Biochemist: The target is the exodeoxyribonuclease 7 small subunit from Actinomycetes, or possibly one domain of it: MATDPQPDQEQTDVADLSYEEARQELIELVARLEGGQAGLEESMRLWQRGEALAAHCEAWLDKAEASLGSEGTSEE

The starting binder is a nanobody: QLQLVESGGGLVQAGGSLRLSCTASGSRSPQGWFRQGPGKEREFVAYIRGSRGSAYYADSVKGRFTISRDNAKNTLYLQMNSLKSEDTAVYYCAALGGDPDEPPVWGKGTRVTVSS

Structure prediction before any mutation:
Amino acid sequence: MATDPQPDQEQTDVADLSYEEARQELIELVARLEGGQAGLEESMRLWQRGEALAAHCEAWLDKAEASLGSEGTSEE
Amino acid sequence: QLQLVESGGGLVQAGGSLRLSCTASGSRSPQGWFRQGPGKEREFVAYIRGSRGSAYYADSVKGRFTISRDNAKNTLYLQMNSLKSEDTAVYYCAALGGDPDEPPVWGKGTRVTVSS
Repeated sequence: MATDPQPDQEQTDVADLSYEEARQELIELVARLEGGQAGLEESMRLWQRGEALAAHCEAWLDKAEASLGSEGTSEE
Repeated sequence: QLQLVESGGGLVQAGGSLRLSCTASGSRSPQGWFRQGPGKEREFVAYIRGSRGSAYYADSVKGRFTISRDNAKNTLYLQMNSLKSEDTAVYYCAALGGDPDEPPVWGKGTRVTVSS
């Protein structure tokens, strides 16, 4: 009796990733999607996770930009 | 109630060009193209992200296909140049769901046939 492997077993929740981790995973994920060896189900998963990773990176950059303006002013 | 309608498919000789369009009704924008060749599984072709317009392509089409979007018309385009017989497929546009658990929405597809 064969049990299908879990499709997300090596995934870490995107919210828990650092900026550098998310950016690196996004680069690798895009390379896999563009390489064309993923099946349809995997391609859809890669696409969806890639959107989440990109949004996480954008949110981190937005927060850093806001903190830079706020923190720089306050510390002076 | 997102509906996606593709157009622009047809018969073209190898080396030729076609431009596909995908118009969405509703609040979401289409974001990607997939295709299904004869006897094959549907596969990724191209994807365009967000307002910055970053584009990603399957290696098999990179340099030949260009994805773009007209936000005012809620329309996604795929410019296909230097077409090859292996590009023969039904081309589908797609949009991701609003929630991570929501499946993507597919169009009905438009057929592209590349003759040699």

Where is the site?

Structural biologist: It is largely helical, with hydrophobic target residues such as L33, L40, M44 and W47 alongside acidic E34, E51 and E58. Numbering runs sequentially along each chain, with no antibody scheme. Every structure and binding outcome here is computed, with no affinity measurement behind it.

Biochemist: The first step makes the binder substitutions A94G/P100Y. Do they bring stronger predicted binding?

Structural biologist: The starting design cannot be placed reliably on the target, so the contacts of A94 and P100 are unknown. No, predicted binding weakens. The variant has no dependable placement either, leaving the drop unexplained. The start remains the incumbent, the best design so far, on which the next step builds.

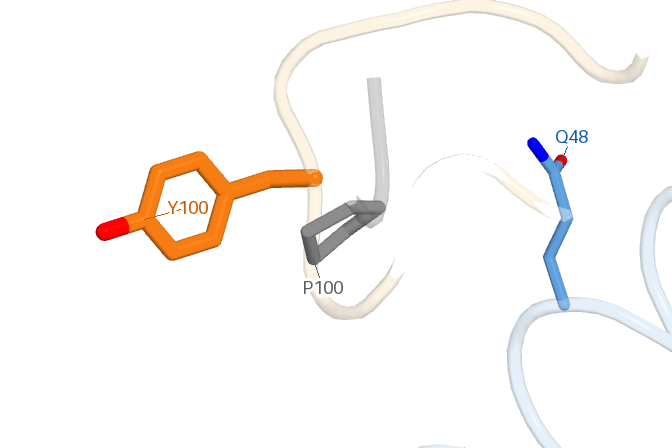
P100Y is shown near target Q48, with the old side chain gray, the new one orange and target residues blue. In every panel, a dashed line is a polar contact in that particular model; some don't hold up in repeat predictions, and the text doesn't count them.

Biochemist: How would you categorise Y56K: affinity-enhancing, affinity-reducing or affinity-neutral?

Structural biologist: The partners of binder Y56 are likewise unknown. The prediction is affinity-reducing. A flexible cation replaces an aromatic ring, but the pose remains too uncertain to supply a reason. Tyrosine stays.

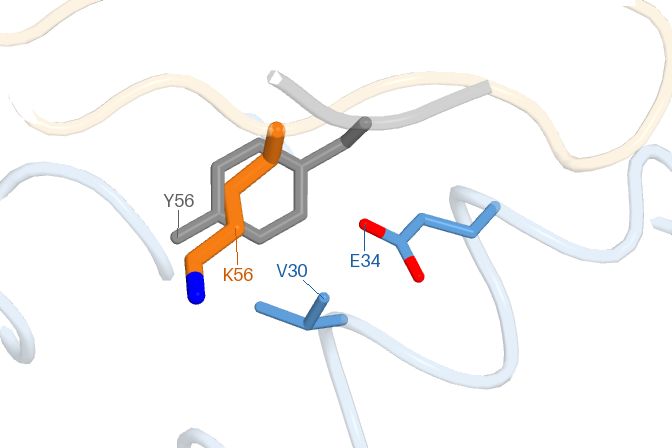
Y56K is shown with target V30 and E34.

Biochemist: Is Y47F/P104V harmful or helpful?

Structural biologist: Neither original residue has contacts we can trust. Helpful, the prediction says, and the pair enters the incumbent. A credible pose emerges, with binder F47 against target L33 and W47, and binder V104 against target M44. Both plausibly suit this hydrophobic surface, though neither can take the credit alone.

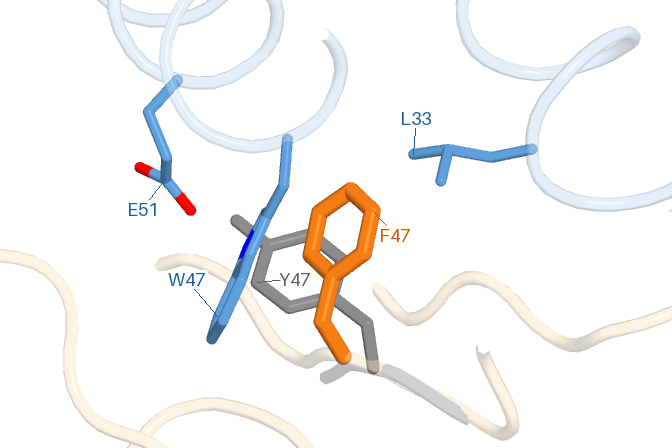
Y47F is shown with target L33, W47 and E51.

Biochemist: Would L96W be a gain or a loss for binding?

Structural biologist: Binder L96 rests against target W47, Q48 and E51. The substitution is a predicted loss, and the pose becomes uncertain. The indole may be too bulky for the space leucine occupies, so L96 stays.

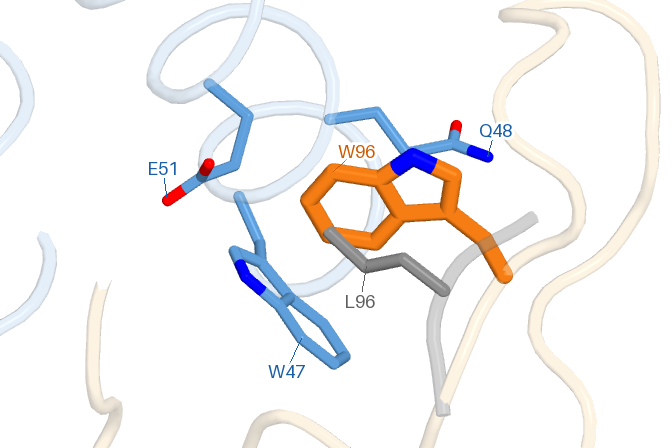
L96W is shown with target W47, Q48 and E51.

Biochemist: Is G32L/P100S expected to bind more strongly than the incumbent?

Structural biologist: Binder G32 only grazes target W47, as binder P100 does target Q48. No, modelled binding weakens greatly, and no reliable pose remains. Leucine may crowd target W47 where glycine leaves room, or losing proline may loosen the binder's loop. Neither substitution is kept.

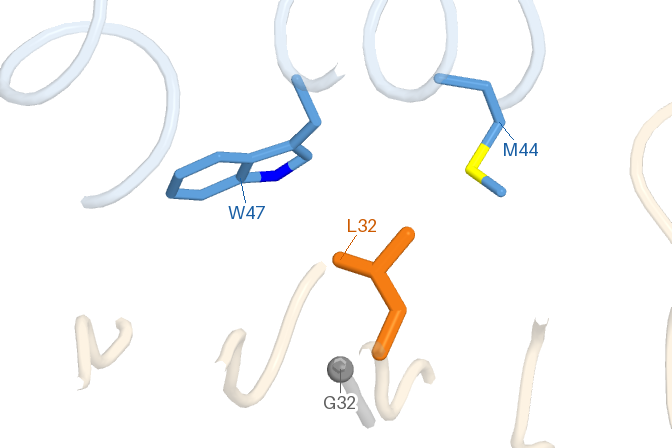
G32L is shown with target M44 and W47.

Biochemist: Which category does G32L/P100Y fall into?

Structural biologist: It starts from the same faint contacts with target W47 and Q48. Strongly affinity-reducing, by prediction, again without a trustworthy pose, so the incumbent stands. Suspicion falls on the shared G32L, but both pairs also remove binder P100, so the cause is not isolated.

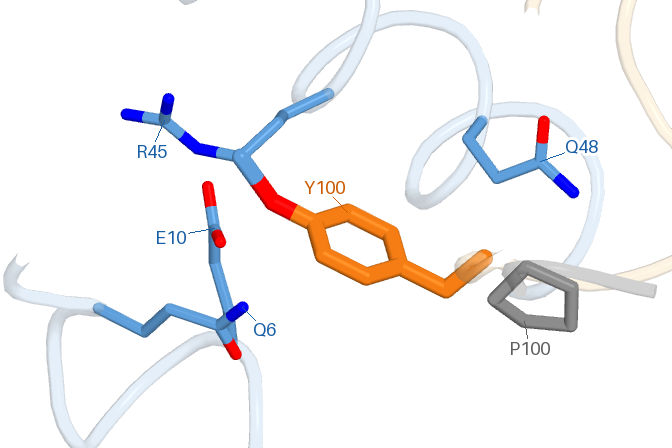
P100Y is shown with target Q6, E10, R45 and Q48.

Biochemist: Does R49L help or harm?

Structural biologist: Binder R49 lies against target E51, A54 and A55 and forms salt bridges with target E51 and E58. The substitution is predicted to help and is carried forward. L49 sits against target G50 and E51. The backbone of binder G50 now hydrogen-bonds to target E51, while binder S51 bonds to target E58 through both backbone and side chain. Leucine may let this loop settle against the helix, with the new bonds outweighing the lost salt bridges.

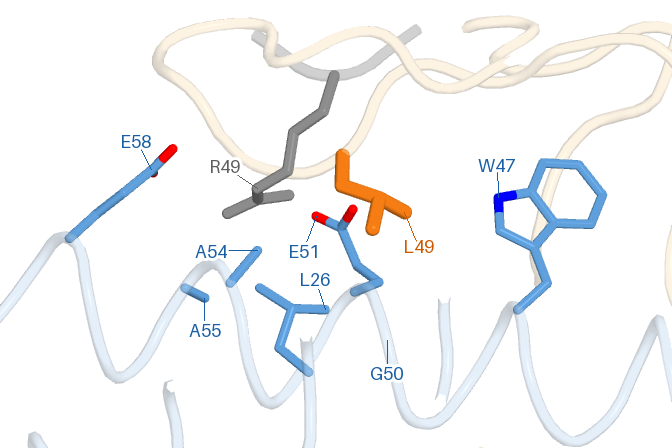
R49L is shown with target residues including G50, E51, A54, A55 and E58.

Biochemist: Is L96Y a gain or a loss?

Structural biologist: Binder L96 still touches target W47, Q48 and E51. A loss, as modelled. Tyrosine keeps target W47 and Q48 and hydrogen-bonds to the latter, but gives up target E51, and binder D99 loses its backbone hydrogen bond to target Q48. Together with the tryptophan result, this suggests aromatic rings fit less well than leucine, which stays.

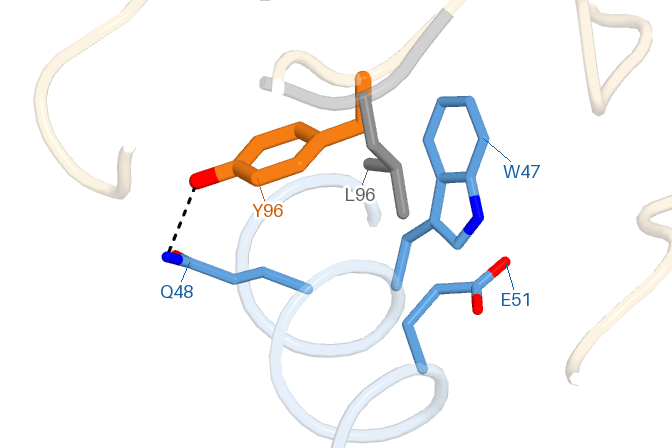
L96Y is shown with target W47, Q48 and E51.

Biochemist: Does Q31V strengthen predicted binding?

Structural biologist: Binder Q31 leans on target W47 and hydrogen-bonds to target E51. No; predicted binding roughly matches the incumbent's, so Q31 stays. Valine lacks that bond and only brushes target W47, but binder P30 now meets target E51, perhaps compensating.

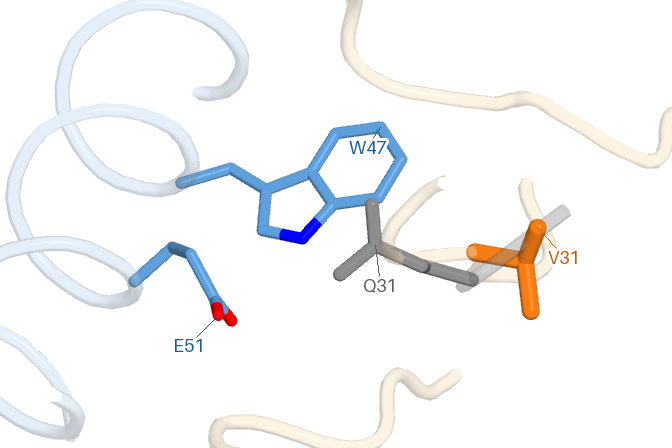
Q31V is shown with target W47 and E51.

Biochemist: How would you classify Q31F?

Structural biologist: It replaces the same glutamine beside target W47 and E51. Sharply affinity-reducing, in the prediction, and it is dropped. The binder can no longer be placed with confidence. Since valine is tolerated without the hydrogen bond, the ring's bulk is the likelier problem.

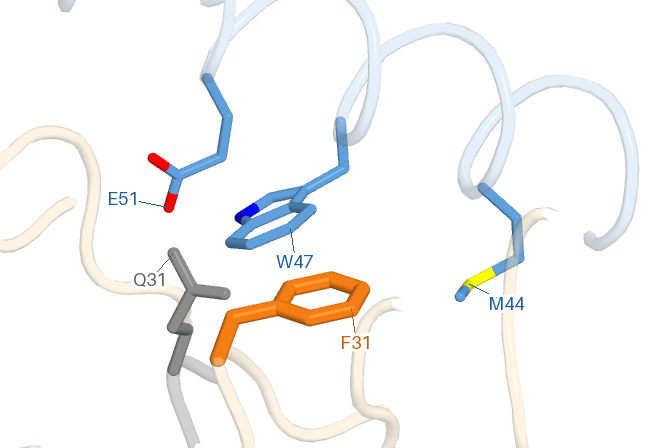
Q31F is shown with target M44, W47 and E51.

Biochemist: Is F47Y/D99S helpful or harmful?

Structural biologist: Binder F47 contacts target L33 and W47, and the backbone of binder D99 hydrogen-bonds to target Q48. Harmful, according to the prediction, so neither is kept. Y47 retains the ring's partners, but S99 hardly reaches target Q48, and binder F44 loses contact with target E34. Either substitution could be responsible.

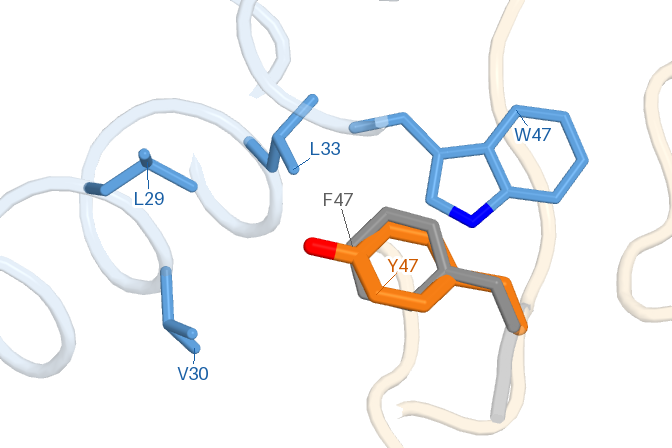
F47Y is shown with target L29, V30, L33 and W47.

Biochemist: Would P30S be a gain or a loss?

Structural biologist: Binder P30 has no consistent contact with the target. A predicted gain, and S30 joins the incumbent. Serine nestles against target W47 and E51 and hydrogen-bonds to that tryptophan. Binder Q31 eases off target W47, and binder D99 loses its backbone bond to target Q48. The new contacts, perhaps aided by a freer backbone, seem to outweigh those losses.

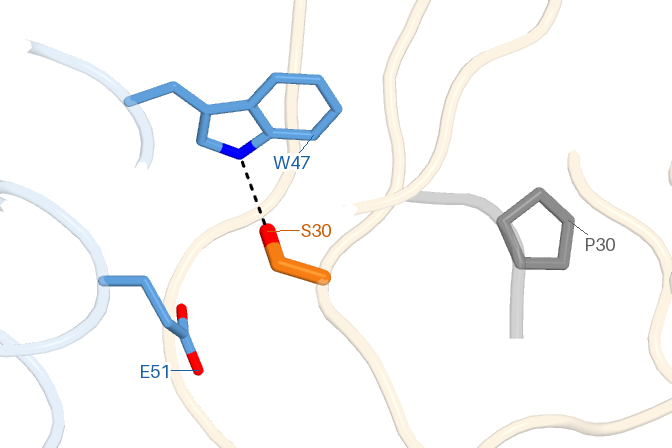
P30S is shown with target W47 and E51, the old binder laid onto the new pose.

Biochemist: Does L49V bring stronger predicted binding than the incumbent's?

Structural biologist: Binder L49 sits against target G50 and E51. No, computed binding weakens greatly, and leucine stays. Valine touches target E51 and A54 but misses target G50, although binder S30 gains a hydrogen bond to target E51. Glycine leaves a hollow on a helix surface, which leucine may fill where the shorter valine cannot.

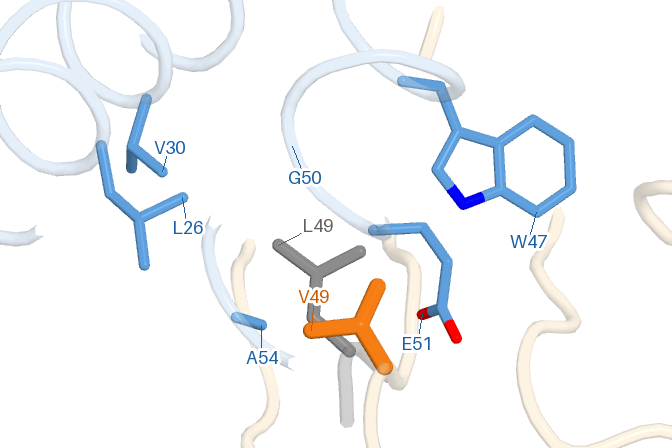
L49V is shown with target residues including W47, G50, E51 and A54.

Biochemist: How would you categorise S30Y/L49S?

Structural biologist: Binder S30 bonds to target W47 and touches target E51, while binder L49 covers target G50 and E51. The pair is predicted to be strongly affinity-reducing and is discarded. Y30 keeps only target E51, to which S49 hydrogen-bonds. Binder F47 gains contact with target E51, and binder Y57 a backbone bond to target E34. However, binder R52 loses its backbone bond to target E58 and its contact with target L61, and binder V104 leaves target W47. The interface seems to shift, and the blame cannot be apportioned.

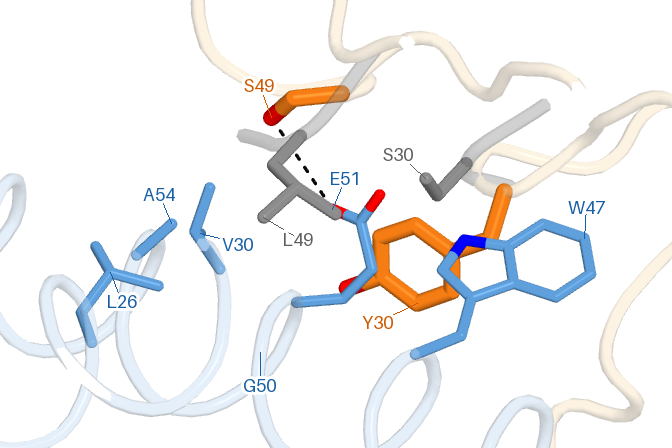
S30Y/L49S is shown with target residues including W47, G50, E51 and A54.

Biochemist: Is Q31E harmful or helpful?

Structural biologist: Binder Q31 now only skims target W47. Neither, apparently: predicted binding is about the same, and Q31 stays. Glutamate makes equally light contact, so its charge probably sits too far toward the edge to matter.

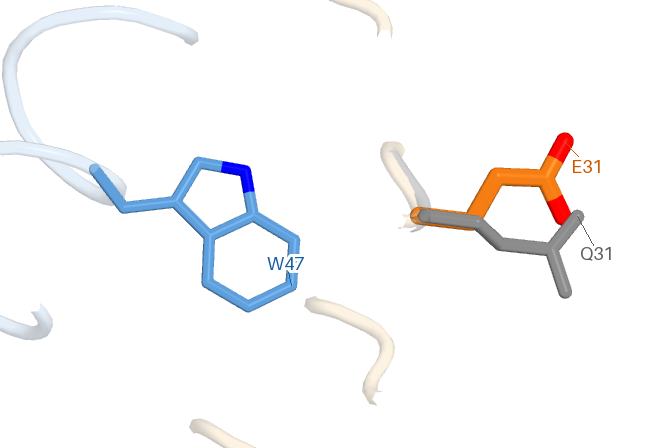
Q31E is shown with target W47.

Biochemist: Would F47Y alone be a gain or a loss?

Structural biologist: Binder F47 lies against target L33 and W47. A large predicted loss, so phenylalanine stays. Tyrosine keeps those partners. Binder S30 gains a hydrogen bond to target E51, and binder F34 and L49 reach target M44 and A54 respectively, but binder V104 loses target W47. The contacts hardly explain so large a drop; burying a hydroxyl against a hydrophobic patch may be costly.

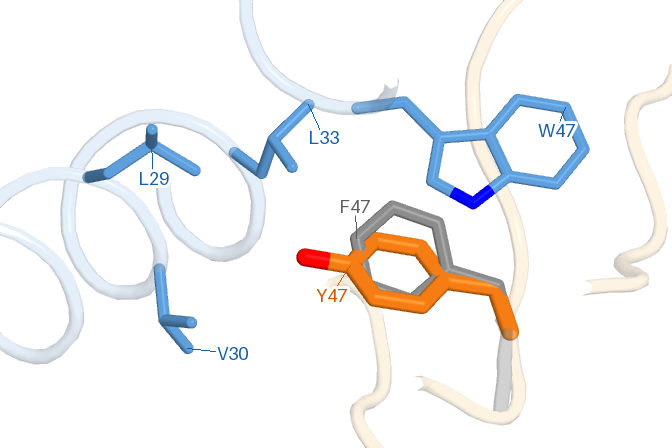
F47Y is shown with target L29, V30, L33 and W47.

Biochemist: Does S30T bring stronger predicted binding?

Structural biologist: Binder S30 touches target W47 and E51, hydrogen-bonding to the tryptophan. No, predicted binding is much weaker, and serine stays. Threonine touches the same residues, but its hydrogen bond goes to target E51 instead. Its extra methyl group may turn the hydroxyl away from target W47.

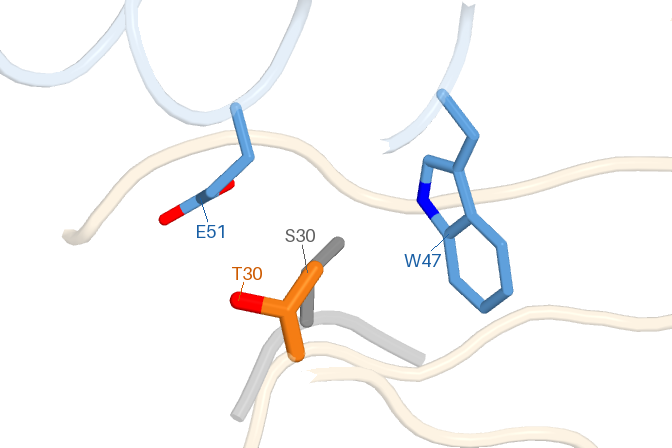
S30T is shown with target W47 and E51.

Biochemist: Which design comes out best overall?

Structural biologist: The one carrying P30S/Y47F/R49L/P104V. It is predicted to bind far better than the start, with moderate confidence in its interface. Its sequence is: QLQLVESGGGLVQAGGSLRLSCTASGSRSSQGWFRQGPGKEREFVAFILGSRGSAYYADSVKGRFTISRDNAKNTLYLQMNSLKSEDTAVYYCAALGGDPDEPVVWGKGTRVTVSS

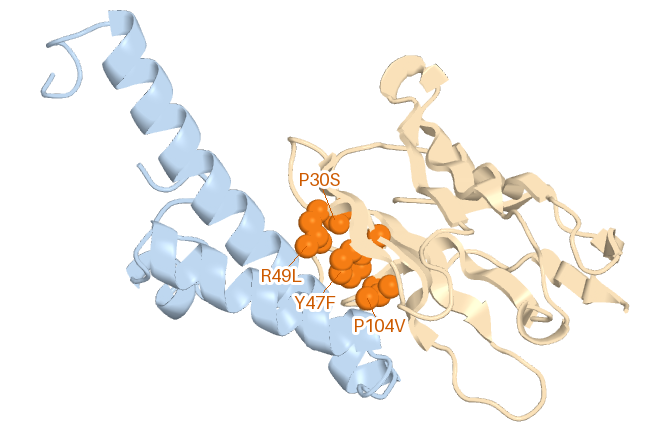
The whole final complex is shown with the target pale blue, the binder pale orange and side chains that differ from the start as orange spheres.

Biochemist: What does this target want from a binder?

Structural biologist: The predictions favor a close, mostly hydrophobic fit around target W47, supplied by binder F34, F47, A94, L96 and V104, with a hydrogen bond from binder S30. Nearby, binder W106 covers target L40 and M44, and binder Y56 meets target V30.

Polar groups serve the acidic flanks. Binder G50, S51 and R52 hydrogen-bond to target E51 or E58, and salt bridges join binder R52 to target D62 and E65, and binder K62 to target E34. Those roles rest on the modelled structure, since no step substitutes these residues.

For binder side chains, the predictions favor a small serine at 30, hydroxyl-free phenylalanine at 47 and leucine at 49 and 96. Valine at 104 fits too, though it is never tested alone, and position 31 tolerates valine or glutamate. They argue against threonine at 30, tyrosine at 47, shorter side chains at 49, aromatic rings at 31 or 96 and, less certainly, bulk at 32 or losing proline at 100. Shape appears to come first, since an added hydrogen bond often accompanies weaker predicted binding when the surrounding fit changes.